Biochemist: The target is the phosphate-specific transport system accessory protein PhoU from an Actinomycetes bacterium: MRSVFQDELDNVSQSLVDLTAMVATSMQNATTSILTSDLKLAEEVIASDEKIDEIQHDSDSRVIDIIARQQPVASDLRALVTALRIGSDLERMGDLAHHVAKIARLRHPNAAIPAELVEIVHAMGDAAVRITQKTGVVIATRDTEMALEVERDDDEMDALHRKLISALIEPTWKYGIETAIDLTLLGRYYERYADHAVSVSRRVYFLVTGKFAS

The starting nanobody is: QVQLQESGGGLVQAGGSLKLSCTASGLKLRLFLMGWFRQIARKKREFVASIVGVEGRTNYLDSVKGRFIISRDDAKNTLYLQMNSLKPEDTAVYYCAAGFGATYTPDPEKYDYWGQGTQVTVSS

Predicted structure:
């Protein structure tokens, strides 16, 4: 028989999984909007920030209420504090996705991404969405092997980021300073996004094992 | 580890109905692009239907649109395919699949996890 406390923890976990799914959708749509110069899609991503914030605030409020009413100790308290930190990381990931969409909106109707770099940006978006969905599995199931996969997927993002920056600093760069600045910011948004996903996975790994993933 | 298990296949008369199920472990359906594919012997797997996102956005193969309904029960972590008005050409092995990505794709190579399949046979 499940306790009332365990039911409440399951509700928090479900809220974080829903938030993760919304963040993944935001990043996929943000990436599509910048690659296809889709203003309507970019504006939909930017507008979704309110719903993500609401879900994150609701999750935090639920956690705080559980702490106040149940007075959990030891591992139970650690799990609830971890949930607060995961919520913060996910909210930051949603914010970074919205920044990607803001570049698309800023440059519309012009393409923000030079044709030669479309494949790299597409791959960065794919990696970001994949890492988010794996992070959701880690949150939902505490799968420590999946948490290690998130670490390895971050290596892919890091490699793509270096490849993008290398193109910007070539002496043959021909797309001007404005585009170089946009792509520098874009590369940093994807890299920071993946860093937050890794942070979530490391928190869950430590929660389960008592050890840092390294 | 991620596992997908189909059930509900069988023999059915043309014009009949059948409901397939796919129970998942090691993932939450809400997080993934979920799809049904089918395979007639010696042919490539054909996209049938997908559902993705918290809202449950769906896409269908044109020839099944209006006859097949994909759905999911998040509480049971189970994917469904309701197949109505079945035709002999719907005879195939049906597969449940899960992919990374938040947008529909009919490309089977974009799906990372697959079930073992369930046979659907529609007699004329």
């Amino acid at each position: 028989m499940r306790s009332v406390f365990q039911d409440e923890l399951d509700n928090v976990s479900q809220s974080l999984v829903d938030l993760t799914a919304m963040v993944a959708t935001s990043m996929q749509n943000a990436t599509t909007s910048i690659l296809t110069s889709d203003l309507k899609l970019a504006e939909e991503v930017i507008a979704s920030d309110e719903k993500i914030d609401e879900i994150q605030h609701d999750s935090d409020s639920r956690v705080i209420d559980i702490i106040a009413r149940q007075q959990p100790v030891a591992s139970d308290l650690r799990a609830l504090v971890t949930a607060l930190r995961i919520g913060s990381d996910l909210e930051r990931m949603g914010d970074l996705a919205h920044h990607v969409a803001k570049i698309a909106r800023l440059r519309h109707p012009n393409a923000a991404i030079p044709a030669e770099l479309v494949e790299i940006v597409h791959a960065m978006g794919d990696a970001a969405v994949r890492i988010t969905q794996k992070t959701g599995v880690v949150i939902a199931t505490r799968d420590t092997e999946m948490a290690l996969e998130v670490e390895r997927d971050d290596d892919e993002m890091d490699a793509l980021h270096r490849k993008l920056i290398s193109a910007l600093i070539e002496p043959t760069w021909k797309y001007g300073i404005e585009t170089a600045i946009d792509l520098t910011l874009l590369g940093r948004y994807y890299e920071r996004y993946a860093d937050h996903a890794v942070s979530v996975s490391r928190r869950v790994y430590f929660l389960v094992t008592g050890k840092f993933a390294s | 580890q991620v596992q997908l298990q189909e059930s509900g296949g069988g023999l059915v008369q043309a014009g009949g109905s059948l409901k397939l199920s796919c129970t998942a472990s090691g993932l939450k359906l809400r997080l993934f692009l979920m799809g049904w594919f089918r395979q007639i012997a010696r042919k490539k797997r054909e996209f049938v239907a997908s559902i993705v996102g918290v809202e449950g956005r769906t896409n269908y193969l044109d020839s099944v649109k209006g006859r097949f309904i994909i759905s999911r029960d998040d509480a049971k972590n189970t994917l469904y395919l309701q197949m109505n008005s079945l035709k002999p050409e719907d005879t195939a092995v049906y597969y449940c699949a899960a992919g990374f990505g938040a947008t529909y794709t009919p490309d089977p190579e974009k799906y990372d996890y697959w079930g073992q399949g369930t046979q659907v046979t529609v007699s004329s």

Structural biologist: All the structures and outcomes here are computed predictions, with no experimental measurement behind them.

Biochemist: Numbering sequentially along each chain, what does T103K in the binder's CDR3 do?

Structural biologist: It comes out behind the starting design in the prediction. The threonine rests against target Q28, and with lysine the binder has no reliable placement. A long, charged side chain may fit poorly there. The starting design remains our reference for comparison.

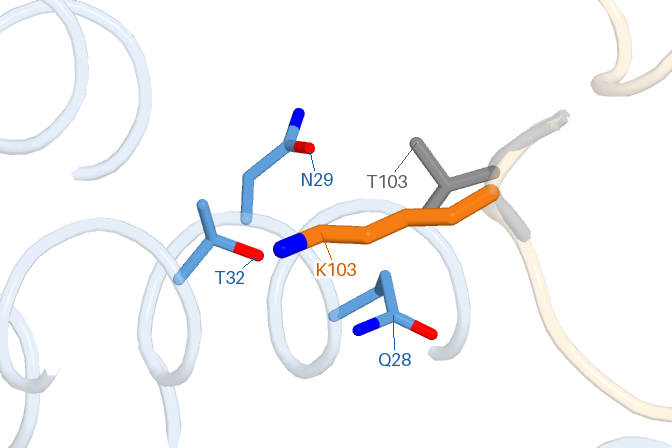
T103K laid onto the earlier pose, with the old side chain gray, the new one orange, and target Q28, N29 and T32 blue. These views use one predicted model apiece and draw its polar contacts as dashes; some don't hold up in repeat predictions, and the text doesn't count them.

Biochemist: What about F100D, in the same loop?

Structural biologist: Predicted affinity is lower. The phenylalanine lies against target R130, Q133 and K134, while the aspartate variant finds no convincing pose. An acid might seem a natural partner for arginine and lysine, but their long aliphatic stems probably favor a ring to pack against.

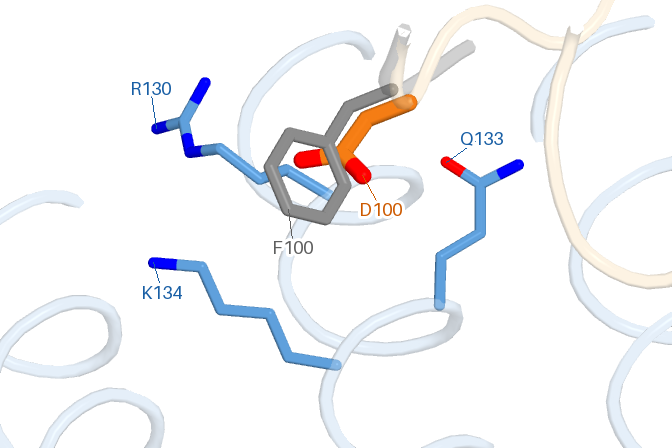
F100D superimposed on the earlier pose, beside target R130, Q133 and K134.

Biochemist: How does T103I fare?

Structural biologist: It is a predicted loss. Isoleucine keeps threonine's branching but is larger and has no hydroxyl, and the binding mode becomes uncertain. Taken with the lysine result, that suggests a small polar residue suits the spot beside target Q28.

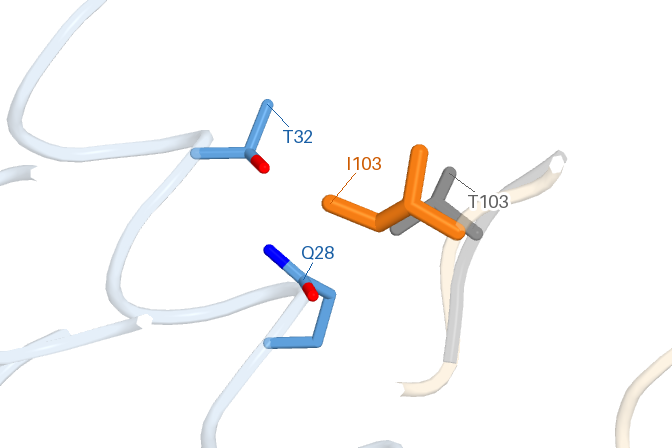
T103I laid onto the earlier pose, near target Q28 and T32.

Biochemist: And F100Y?

Structural biologist: That gives a large predicted gain and becomes the reference. Tyrosine packs against target R130, Q133 and K134, just as phenylalanine does. Its hydroxyl may suit these polar surroundings, but the unchanged contacts do not explain the size of the gain.

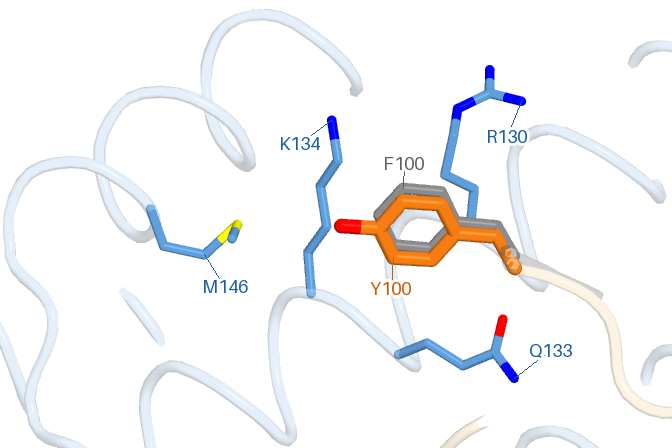
F100Y with target R130, Q133, K134 and M146.

Biochemist: With Y100 in the binder, what happens with L31Y in CDR1?

Structural biologist: The variant comes out far behind in the prediction. Leucine nestles among target V17, T20, A21, G136 and V137, with a backbone hydrogen bond to Q133. Tyrosine keeps only that bond and the A21 contact, and the pose shifts. Binder K28 leaves target A140 and replaces binder R30 in a salt bridge with target D18. Binder F32 gains target Q133, while binder A102 loses target T25. The ring is probably too bulky for this largely nonpolar helical patch.

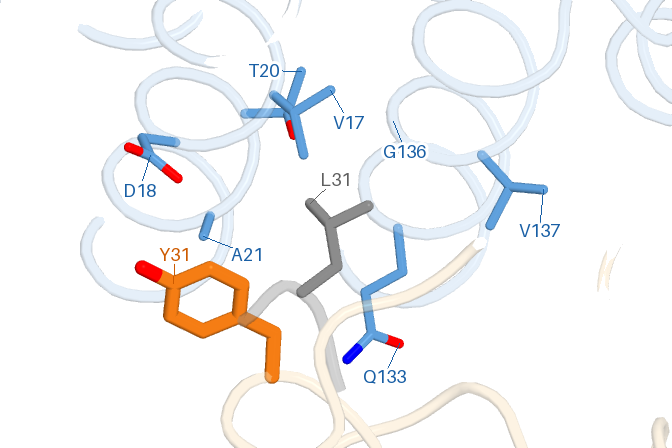
L31Y among target V17, D18, T20, A21, Q133, G136 and V137.

Biochemist: What does Y100W do?

Structural biologist: It is predicted to diminish binding sharply. Tyrosine lies along target R130, Q133 and K134, whereas tryptophan leaves the complex without a dependable pose. Its fused rings may be too large for the site.

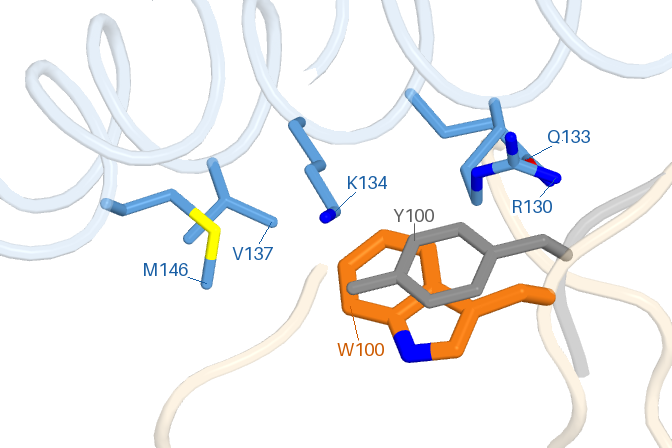
Y100W beside target R130, Q133, K134, V137 and M146.

Biochemist: How about R30S in CDR1?

Structural biologist: Predicted affinity is higher, so the reference now carries R30S+F100Y. The arginine forms a salt bridge with target D18, and serine makes no lasting contact. However, the binder shifts, and its K28 leaves target A140 to pair with D18. Binder L31 trades target V17 and T20 for A24, and V2 in the binder's framework meets target V137. The benefit plausibly comes from this rearrangement, in which the target's aspartate still has a positive partner.

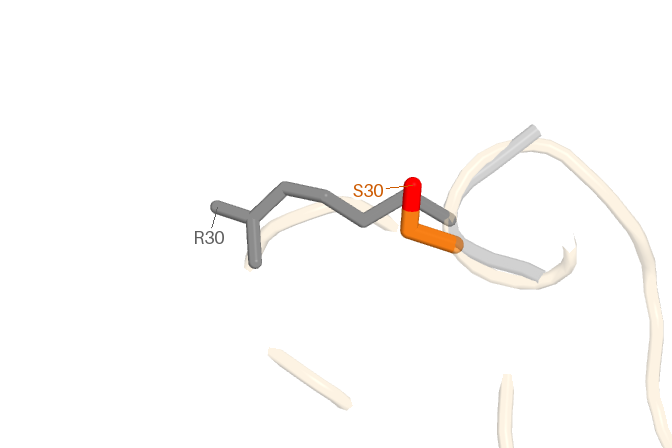
R30S, with the old binder laid onto the new pose.

Biochemist: What does Y100W do on this reference?

Structural biologist: Again there is a large predicted loss. Here the tyrosine reaches target V137 and M146 as well as R130, Q133 and K134, and the tryptophan variant cannot be placed with confidence. Neither background seems to accommodate the larger ring system.

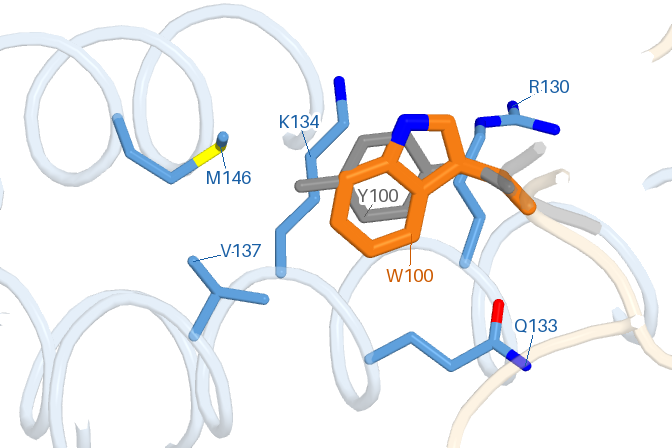
Y100W with target R130, Q133, K134, V137 and M146 around it.

Biochemist: And Y100F?

Structural biologist: Predicted affinity is about the same, and tyrosine stays. Phenylalanine gives up target R130 but holds Q133, K134, V137 and M146. In this pose the ring appears to do most of the work, so the hydroxyl's earlier advantage seems to depend on context.

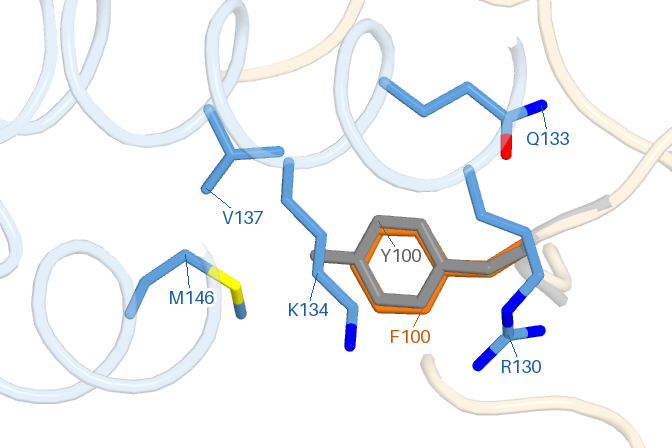
Y100F next to target R130, Q133, K134, V137 and M146.

Biochemist: What comes of L31I?

Structural biologist: It is predicted to boost binding, making R30S+L31I+F100Y the reference. Like leucine, isoleucine touches target A21 and A24 and forms the backbone hydrogen bond to Q133, but it also packs against that glutamine. Branching closer to the backbone may fit this surface more snugly without adding bulk.

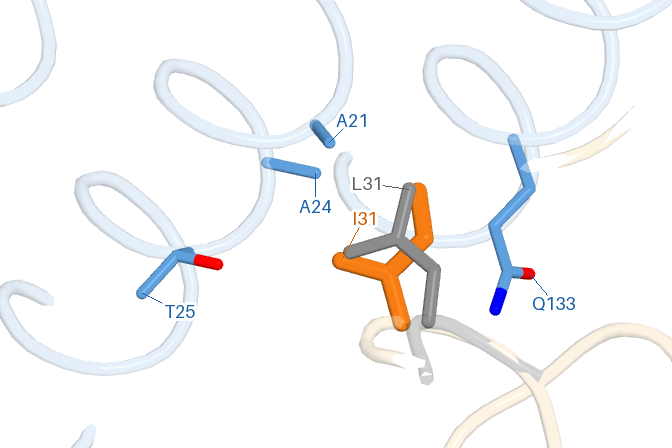
L31I with target A21, A24, T25 and Q133.

Biochemist: How does A102L in CDR3 compare?

Structural biologist: It falls far behind in the prediction. Alanine only grazes target Q28, while leucine presses against Q28 and V129. Meanwhile, binder Y100 loses target V137. The extra bulk may nudge the loop out of position, costing more than the added packing is worth.

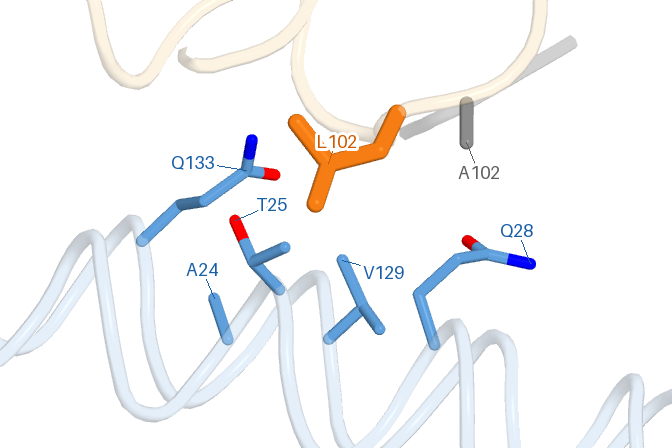
A102L near target A24, T25, Q28, V129 and Q133.

Biochemist: What about I31F?

Structural biologist: That mutation lowers predicted affinity. Phenylalanine retains target A21 and the backbone hydrogen bond to Q133, but loses isoleucine's packing against A24 and Q133. Binder K28 also comes away from target V17 and A21. As with tyrosine here, an aromatic ring seems to disturb how CDR1 sits.

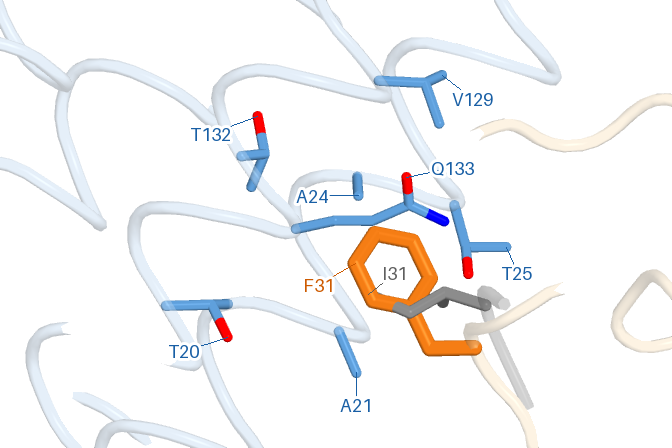
I31F among target T20, A21, A24, T25, V129, T132 and Q133.

Biochemist: What is the effect of Y113W, at the base of CDR3?

Structural biologist: It brings a large predicted loss. Either ring only brushes target V137 and M146, so the contact changes lie elsewhere. Binder F32 gains target V137 and binder A102 gains target Q28, but binder K28 loses target V17 and binder Y100 loses target V137 and M146. Tryptophan may unsettle its neighbors' packing while adding little of its own.

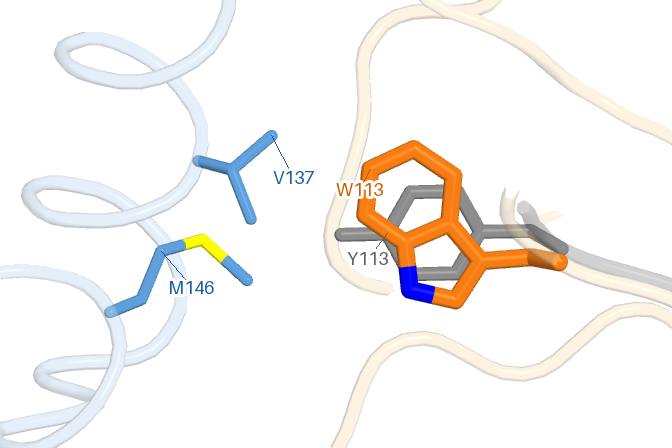
Y113W beside target V137 and M146.

Biochemist: How does Y100F fare now that the binder has I31?

Structural biologist: It comes out roughly level in the prediction, and the reference keeps tyrosine. Both rings contact target Q133, K134 and M146, though phenylalanine misses V137. So losing that contact alone probably does not account for the A102L and Y113W results.

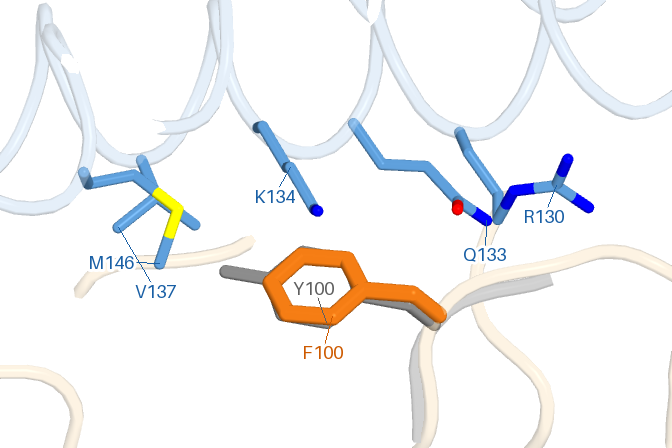
Y100F shown with target R130, Q133, K134, V137 and M146.

Biochemist: And Y100S?

Structural biologist: Predicted affinity is far lower. Tyrosine spans target Q133, K134, V137 and M146, and with serine no trustworthy pose emerges. A hydroxyl on such a short side chain presumably cannot stand in for the ring.

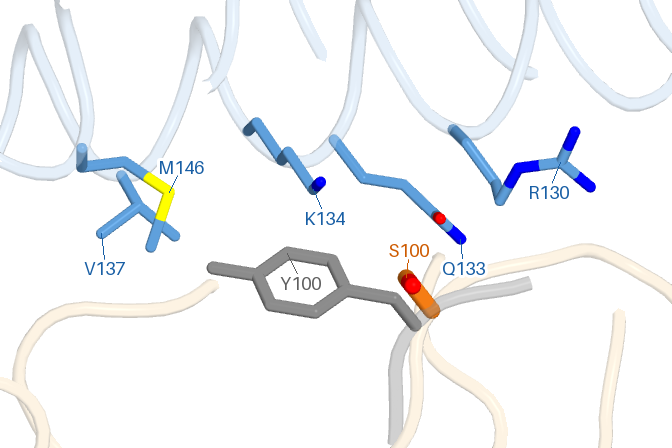
Y100S near target R130, Q133, K134, V137 and M146.

Biochemist: What does G53N in CDR2 do?

Structural biologist: Predicted binding is essentially unchanged, so glycine stays. It scarcely reaches target Q28, whereas asparagine forms a hydrogen bond to that residue, and binder V54 now leans on it too. The new bond may merely repay the cost of taking polar groups out of water.

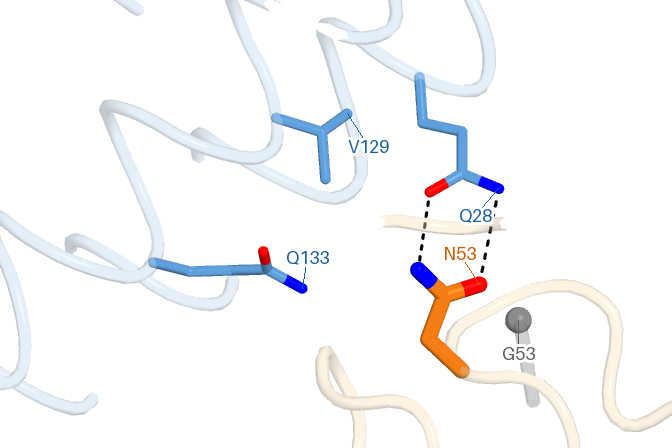
G53N with target Q28, V129 and Q133.

Biochemist: Which variant ranks highest overall?

Structural biologist: R30S+L31I+F100Y, which comes out far ahead of the start in the prediction and has a confidently modelled interface. Its sequence is: QVQLQESGGGLVQAGGSLKLSCTASGLKLSIFLMGWFRQIARKKREFVASIVGVEGRTNYLDSVKGRFIISRDDAKNTLYLQMNSLKPEDTAVYYCAAGYGATYTPDPEKYDYWGQGTQVTVSS

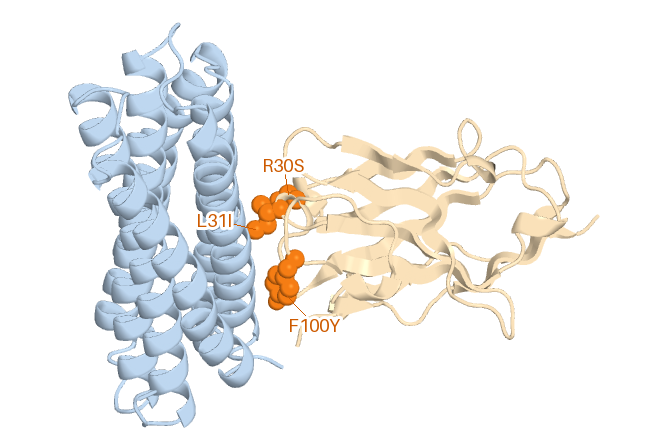
The whole final complex, with the target pale blue, the binder pale orange and the side chains that differ from the start as orange spheres.

Biochemist: So what does this target want from a binder?

Structural biologist: The predictions favor a close fit against its helices around Q133, which forms hydrogen bonds with the backbone of binder I31 and G101 and also touches binder F32. Binder position 100 does best with a single aromatic ring across target Q133, K134, V137 and M146. Tyrosine is the safer choice, though phenylalanine matches it in the shifted pose. Binder position 31 favors a branched aliphatic side chain, preferably isoleucine, against target A21 and A24.

Around that core, binder K28 pairs with target D18 and lies along V17 and A21, with serine preferred to arginine at binder position 30. Binder V2 and V54 add packing against target V137 and T25, respectively.

On the binder, the predictions argue against aromatics at 31, against tryptophan, aspartate or serine at 100, and against enlarging A102, T103 or Y113 in the ways tried. They favor added contacts that leave the packing of CDR1 and Y100 intact, and even then an extra hydrogen bond need not help.